# A nanobody against the helix and sheet of Rickettsia akari YbeY

How does a small protein grip a surface that is partly greasy and partly polar? That was the problem posed by this site on the endoribonuclease YbeY from Rickettsia akari, where a helix lies beside a sheet and nonpolar side chains mingle with hydroxyls, amides and charges. Every structure and every effect on binding here was a model's estimate, presumably reasonable but never measured.

The target: MINVEIIKNYDKWREHKQINKSLIQKITQNILLRFNNFSKIKQFELSMLLTNTAEILTLNKQFRNIEKATNVLAFPSNELNWQDLYSKLEFLGDSDYMHLGDVAFCYEVIYNESCEQQKTFENHFIHLLIHSILHLIGFDHQNDTEAHIMENLEIEILSYFGISSPY

The starting nanobody: QVQLQESGGGLVQPGGSLRLSCAASGSDFSTFNFGWYRQDPGKGRELVALITSSGFTLYAGSVKGRFTISRDNAKNTVYLEMSSLKPEDTAVYYCNAGVVTDSGEFEDFWGQGTQVTVSS

Predicted complex (target, then binder):
Amino acid sequence: MINVEIIKNYDKWREHKQINKSLIQKITQNILLRFNNFSKIKQFELSMLLTNTAEILTLNKQFRNIEKATNVLAFPSNELNWQDLYSKLEFLGDSDYMHLGDVAFCYEVIYNESCEQQKTFENHFIHLLIHSILHLIGFDHQNDTEAHIMENLEIEILSYFGISSPY
Amino acid sequence: QVQLQESGGGLVQPGGSLRLSCAASGSDFSTFNFGWYRQDPGKGRELVALITSSGFTLYAGSVKGRFTISRDNAKNTVYLEMSSLKPEDTAVYYCNAGVVTDSGEFEDFWGQGTQVTVSS
Repeated sequence: MINVEIIKNYDKWREHKQINKSLIQKITQNILLRFNNFSKIKQFELSMLLTNTAEILTLNKQFRNIEKATNVLAFPSNELNWQDLYSKLEFLGDSDYMHLGDVAFCYEVIYNESCEQQKTFENHFIHLLIHSILHLIGFDHQNDTEAHIMENLEIEILSYFGISSPY
Repeated sequence: QVQLQESGGGLVQPGGSLRLSCAASGSDFSTFNFGWYRQDPGKGRELVALITSSGFTLYAGSVKGRFTISRDNAKNTVYLEMSSLKPEDTAVYYCNAGVVTDSGEFEDFWGQGTQVTVSS
């Protein structure tokens, strides 16, 4: 079971009724079910802020000391490594519960990117949601190998939801 | 402009609890994001916890599950509830208020700090 807590502090997000708790739960569940490591955990939590340029710049400055707006900020609650998800069949956690982390999304940056890339806002958001959840569970793209692995997984998940490759 | 005054620091035994307060004056409290930072001598300030104007909270990994940040807009006050305190939590704790101005620039304000010492 995935519990998603959402704060919307920018009214433009309310224009997108399909971006809701049910969608986010469905996507997150699809990702977690791909890895047997999570199969013994019964409850997951995810916290989400749907916000604007001013707030995300403030967060990025306060948390990362980067005075710049960005499309998404992801804050993992766990020190997971993607290699363990692929190379080990270990079950995660000592309990039935895991907090995945916190994610903040910037409406204006996502909107502008969707226009530039000729995508719907909703499809671009779903890609960034997948991307951020993969970061929460230990994926990264610091080198070409990691980037290739993460991007291929993103393509697979997007395809399941009927969304063409962003790459 | 906003002025920040921390209180509630002190000496506590390991495993103990403290509540820090940050009283804000001068500007509209409800528009700011507030953070608690801590600093060891000779080192940079480390973000401990953050609460946005909308109530979204973030914590450093080292304090998650032990510390709770909250805000009371009616009292113009931010709190840090600290439990299960460890010697490594010993530091000066600073309150920070941050906002992006109408011109799009980040602006922040700092309190003078309050000492927390965890020692047997």

Numbering runs sequentially along each chain, without an antibody scheme. Each mutant was built on and compared with the best design so far, the reference.

## CDR2 and its partners in CDR3

We began with L50I+F56L+G98D. Binder L50 lay against target Q62, binder F56 covered target I7, S47, M48, L49 and D102, and binder G98 grazed target T58 and Q62. Predicted affinity fell sharply, and no reliable complex emerged. Losing the ring over the sheet or crowding the helix with a charge could each explain that.

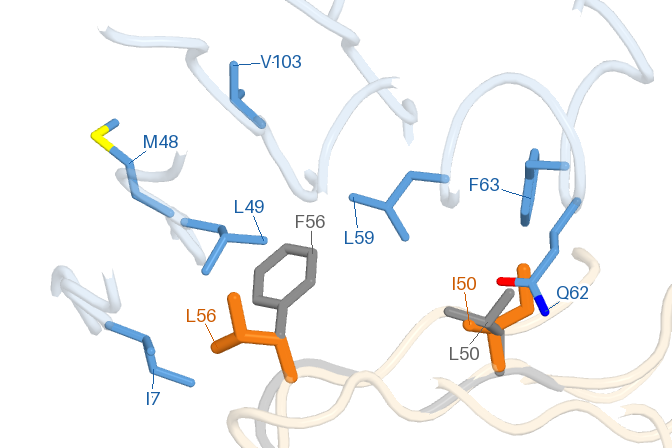
F56L and L50I, overlaid on the reference pose near target I7, L49, Q62 and F63, with old side chains gray, new ones orange and target residues blue. The close-ups each come from a single predicted structure, whose polar contacts are dashed; a bond that most other predictions lack is treated as absent in the text.

S53R replaced a binder serine that only brushed target E55. The prediction was a loss of affinity. Arginine also just brushed E55 and formed no salt bridge, so the contacts left the loss unexplained.

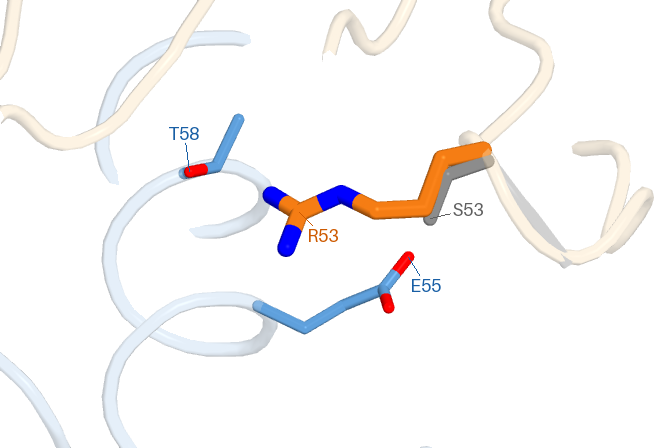
S53R beside target E55 and T58.

In T57V+L58A+G98L, binder T57 had grazed target D102, binder L58 had rested on target F63, F75 and D102, and binder G98 had skimmed the helix. The combination was predicted to be highly detrimental, with no dependable pose. Alanine may have uncovered the aromatic patch, or leucine may not have fitted in glycine's place.

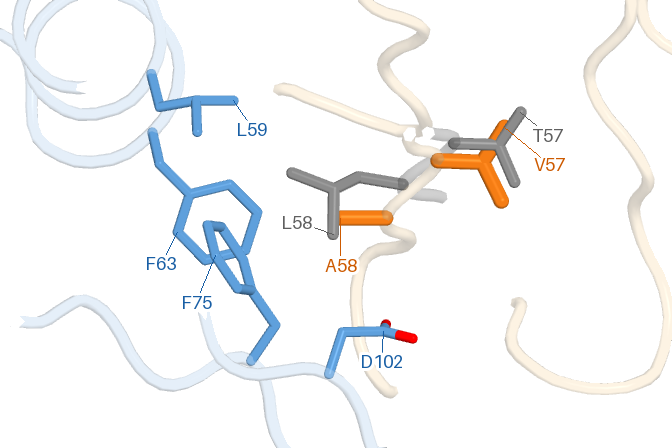
L58A and T57V near target L59, F63, F75 and D102.

Next came S54D+F106M. Binder S54 touched target N9, while binder F106 lay along target T58, K61, Q62 and E67, hydrogen-bonding to E67 through the backbone. The pair was expected to weaken the complex greatly, and the model could not place the binder with confidence. Flexible methionine may have been a poor substitute for a flat ring, though the new charge was also a suspect.

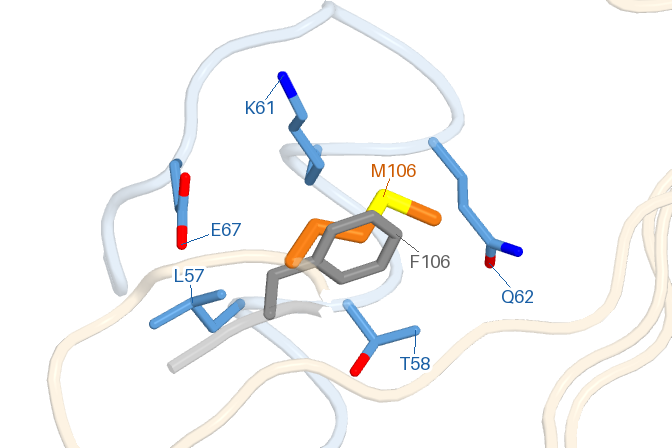
F106M, overlaid on the reference pose beside target T58, K61, Q62 and E67.

G55L+G98Y enlarged two binder glycines, one grazing target I7, the other target T58 and Q62. Predicted affinity dropped steeply. Leucine still hardly reached I7. Tyrosine pressed against T58 and Q62, while binder N33 and L50 lost their respective packing on those residues, suggesting that the ring displaced its neighbors. Every replacement of G98 had now fared badly, though none was tested alone.

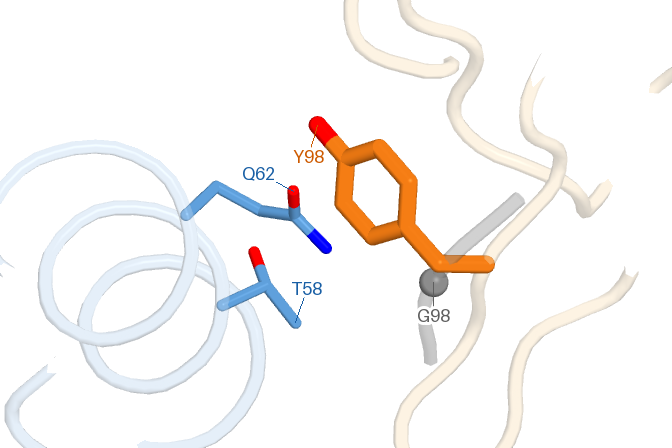
G98Y beside target T58 and Q62.

## Along the target helix

G104F replaced a binder glycine in faint contact with target L57. This time the prediction was a gain, and the mutant became the reference. The ring settled against target T53, and binder N33 gained a hydrogen bond to target T58. Phenylalanine probably covered surface at the start of the helix that glycine could not reach.

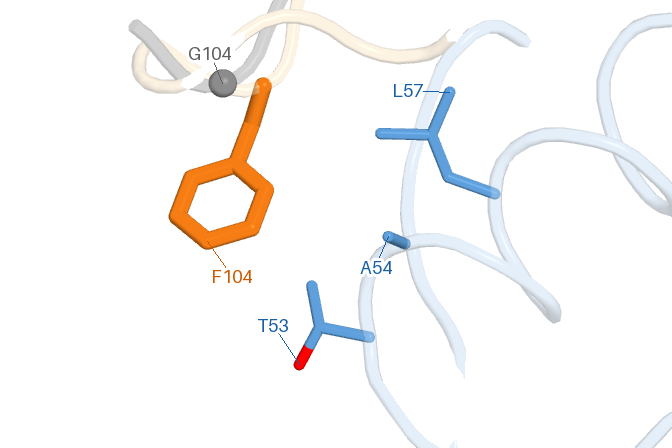
G104F near target T53, A54 and L57.

In L50W+L58V+V100A, binder L50 had been touching target F63, binder L58 target F63, F75 and D102, and binder V100 target A54 and L57. The set was predicted to harm binding severely. Tryptophan reached both Q62 and F63, but valine lost D102, alanine lost L57, and binder N96 lost its hydrogen bond to target Q62. Crowding in one place and gaps in others were plausible causes.

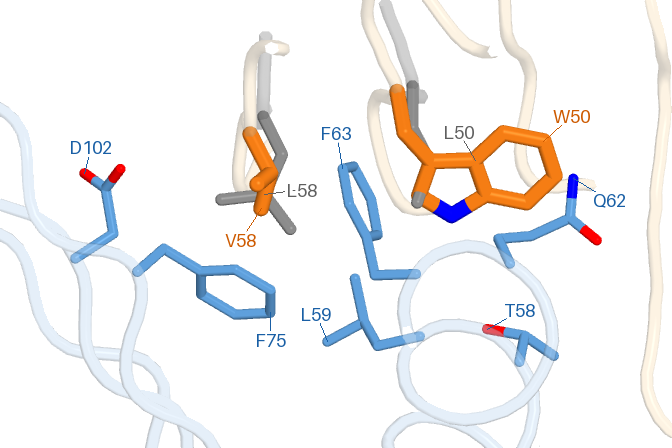
L58V and L50W near target Q62, F63, F75 and D102.

F56M+L58N+F106M altered three hydrophobic binder residues: F56 on target I7, L49 and L59, L58 on the target patch around F75, and F106 on target K61, Q62 and E67. A much weaker complex was expected, and no trustworthy pose was found. Removing both rings while putting an amide against aromatic surface probably sacrificed too much packing.

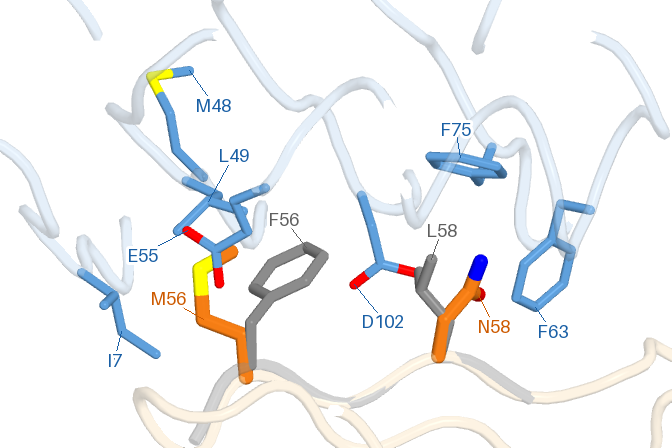
F56M and L58N, overlaid on the reference pose near target I7, L49, F63 and F75.

Consider L50N, at the binder leucine touching target F63. Predicted affinity was far lower. Asparagine hydrogen-bonded to target Q62 but gave up F63, and binder Y37 lost its own bond to Q62. The new polar contact apparently could not repay the lost nonpolar one.

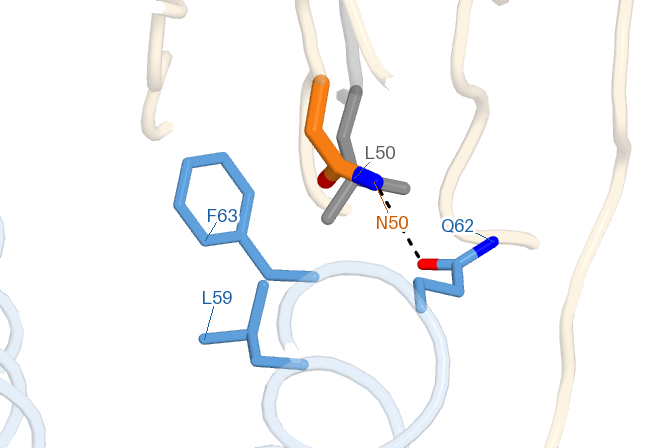
L50N near target L59, Q62 and F63.

V100T changed the binder valine lying against target A54 and L57. The prediction was roughly parity, so the reference stayed. Threonine, similar in shape, kept that packing and added hydrogen bonds to target T58 and the helix backbone. Their benefit may have been offset by the cost of taking a hydroxyl out of water, or by rearranged bonds nearby.

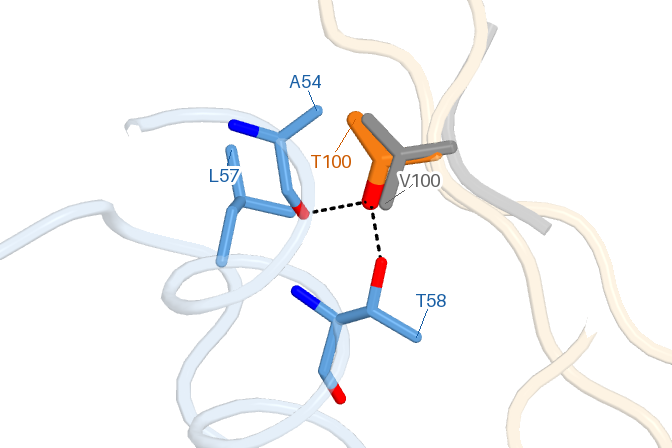
V100T beside target A54, L57 and T58.

F106P replaced the binder ring that lay on target K61, Q62 and E67 and made a backbone hydrogen bond to E67. It was predicted to be very damaging, leaving no credible pose. Proline lacks both an aromatic face and a backbone NH, and it restricts the loop, any of which could have mattered.

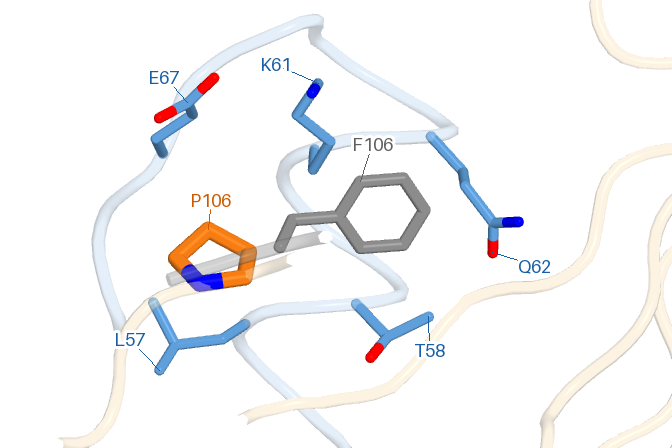
F106P near target T58, K61, Q62 and E67.

G55F+V100T+F106Y revisited binder G55, near target I7, binder V100, on target A54 and L57, and binder F106, along target K61 to E67. Together they were expected to strengthen the complex, and all three were carried forward. F55 only grazed I7, T100 made its helix hydrogen bonds again, and Y106 kept the old ring's contacts while adding target T58. Better coverage of the helix was a plausible reason, but this comparison could not apportion credit.

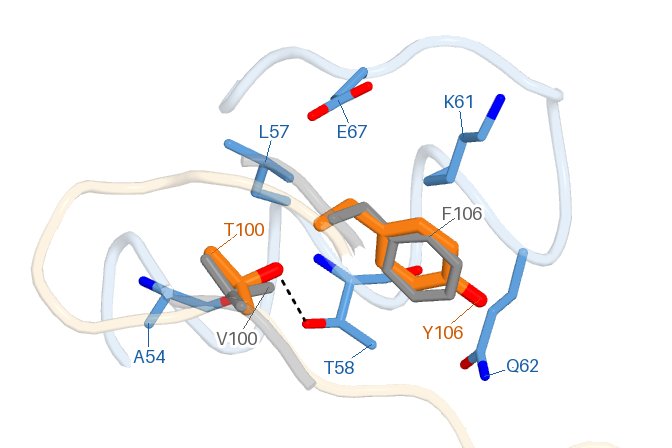
F106Y and V100T near target A54, L57, T58, K61, Q62 and E67.

T100V then reverted the binder threonine that touched target A54 and L57 and bonded to T58 and the helix backbone. Predicted affinity plunged. Valine lay against L57 and T58 without those bonds. The hydroxyl, neutral when introduced alone, thus seemed important alongside binder F55 and Y106: its value apparently depended on its surroundings.

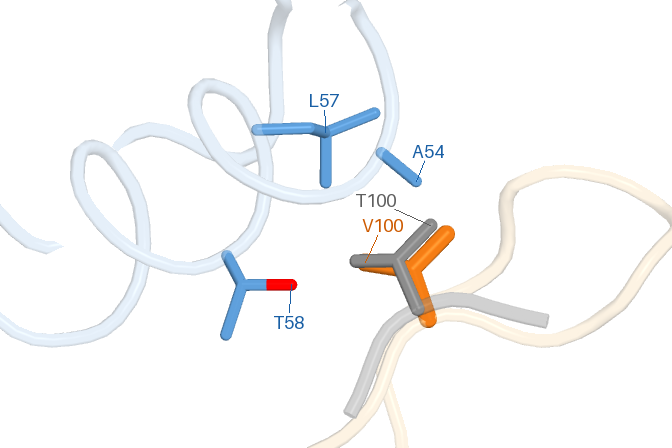
T100V beside target A54, L57 and T58.

## CDR2 and the sheet

In T52V+L58F+F104G, binder T52 had contacted target E55, binder L58 target F75 and D102, and binder F104 target T53 and A54. The prediction was a loss. Valine kept E55 and the new ring at 58 added target L59, but glycine abandoned T53 and A54. That fitted the earlier benefit of F104, without clearing the other substitutions.

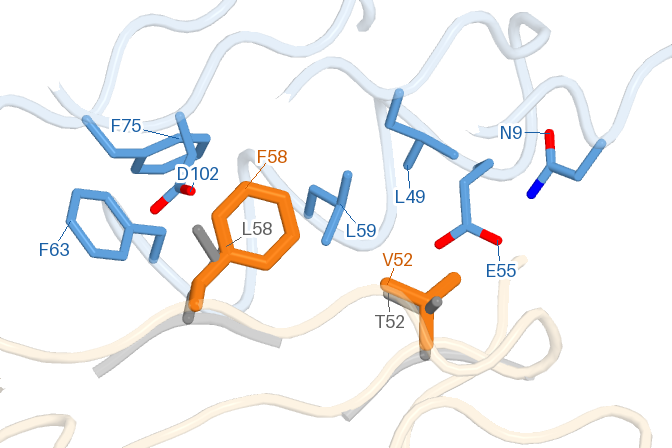
L58F and T52V near target E55, L59, F75 and D102.

S54A+L58P changed binder S54, loosely near target I7, N9 and L49, and binder L58, on target F75 and D102. The pair was predicted to benefit binding and became the reference. Alanine met N9, proline retained F75 and D102, and binder F56 shifted onto those same residues, away from target I7 and S47. Proline may have stiffened the backbone and helped reseat that ring, though neither substitution was isolated.

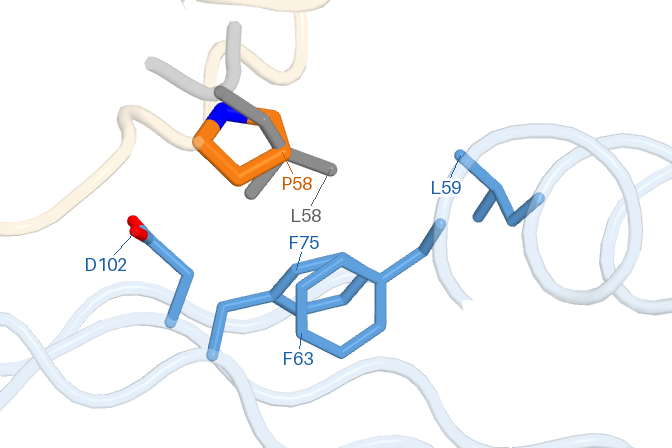
L58P near target L59, F63, F75 and D102.

## What the surface asked for

That mutant was the best overall, with a confidently modelled interface and far better predicted binding than the start. It carried S54A+G55F+L58P+V100T+G104F+F106Y.

The final nanobody: QVQLQESGGGLVQPGGSLRLSCAASGSDFSTFNFGWYRQDPGKGRELVALITSAFFTPYAGSVKGRFTISRDNAKNTVYLEMSSLKPEDTAVYYCNAGVTTDSFEYEDFWGQGTQVTVSS

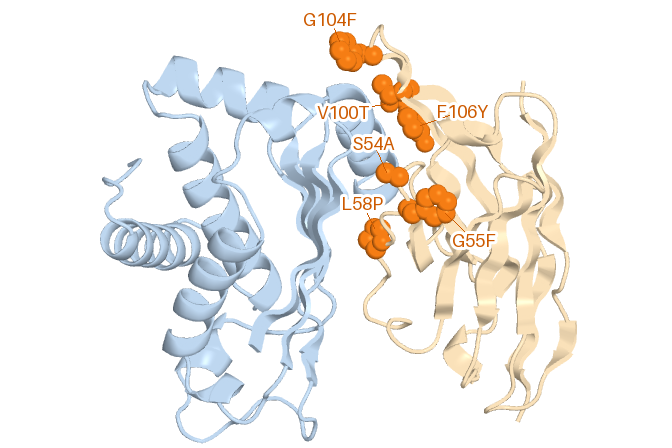
The final complex, with the target pale blue, the binder pale orange and side chains differing from the start as orange spheres.

Along the target helix, the predictions favored phenylalanine at binder 104 over target T53 and A54, an aromatic at binder 106 beside target K61 and E67, and, in the later background, threonine at binder 100 bonding to target T58. Binder N33, Y37 and N96 supplied hydrogen bonds around target E55 and Q62, with leucine at binder 50 packing nearby.

Over the sheet, they favored keeping binder F56 against target L49, F75 and their neighbors, with proline at binder 58 accompanied by alanine at 54. They argued against binder N50, R53 and P106, and, less certainly because other substitutions came along, against enlarging binder G98 or removing the ring at 56. The favored binder covered nonpolar surface and added hydrogen bonds where they cost no packing.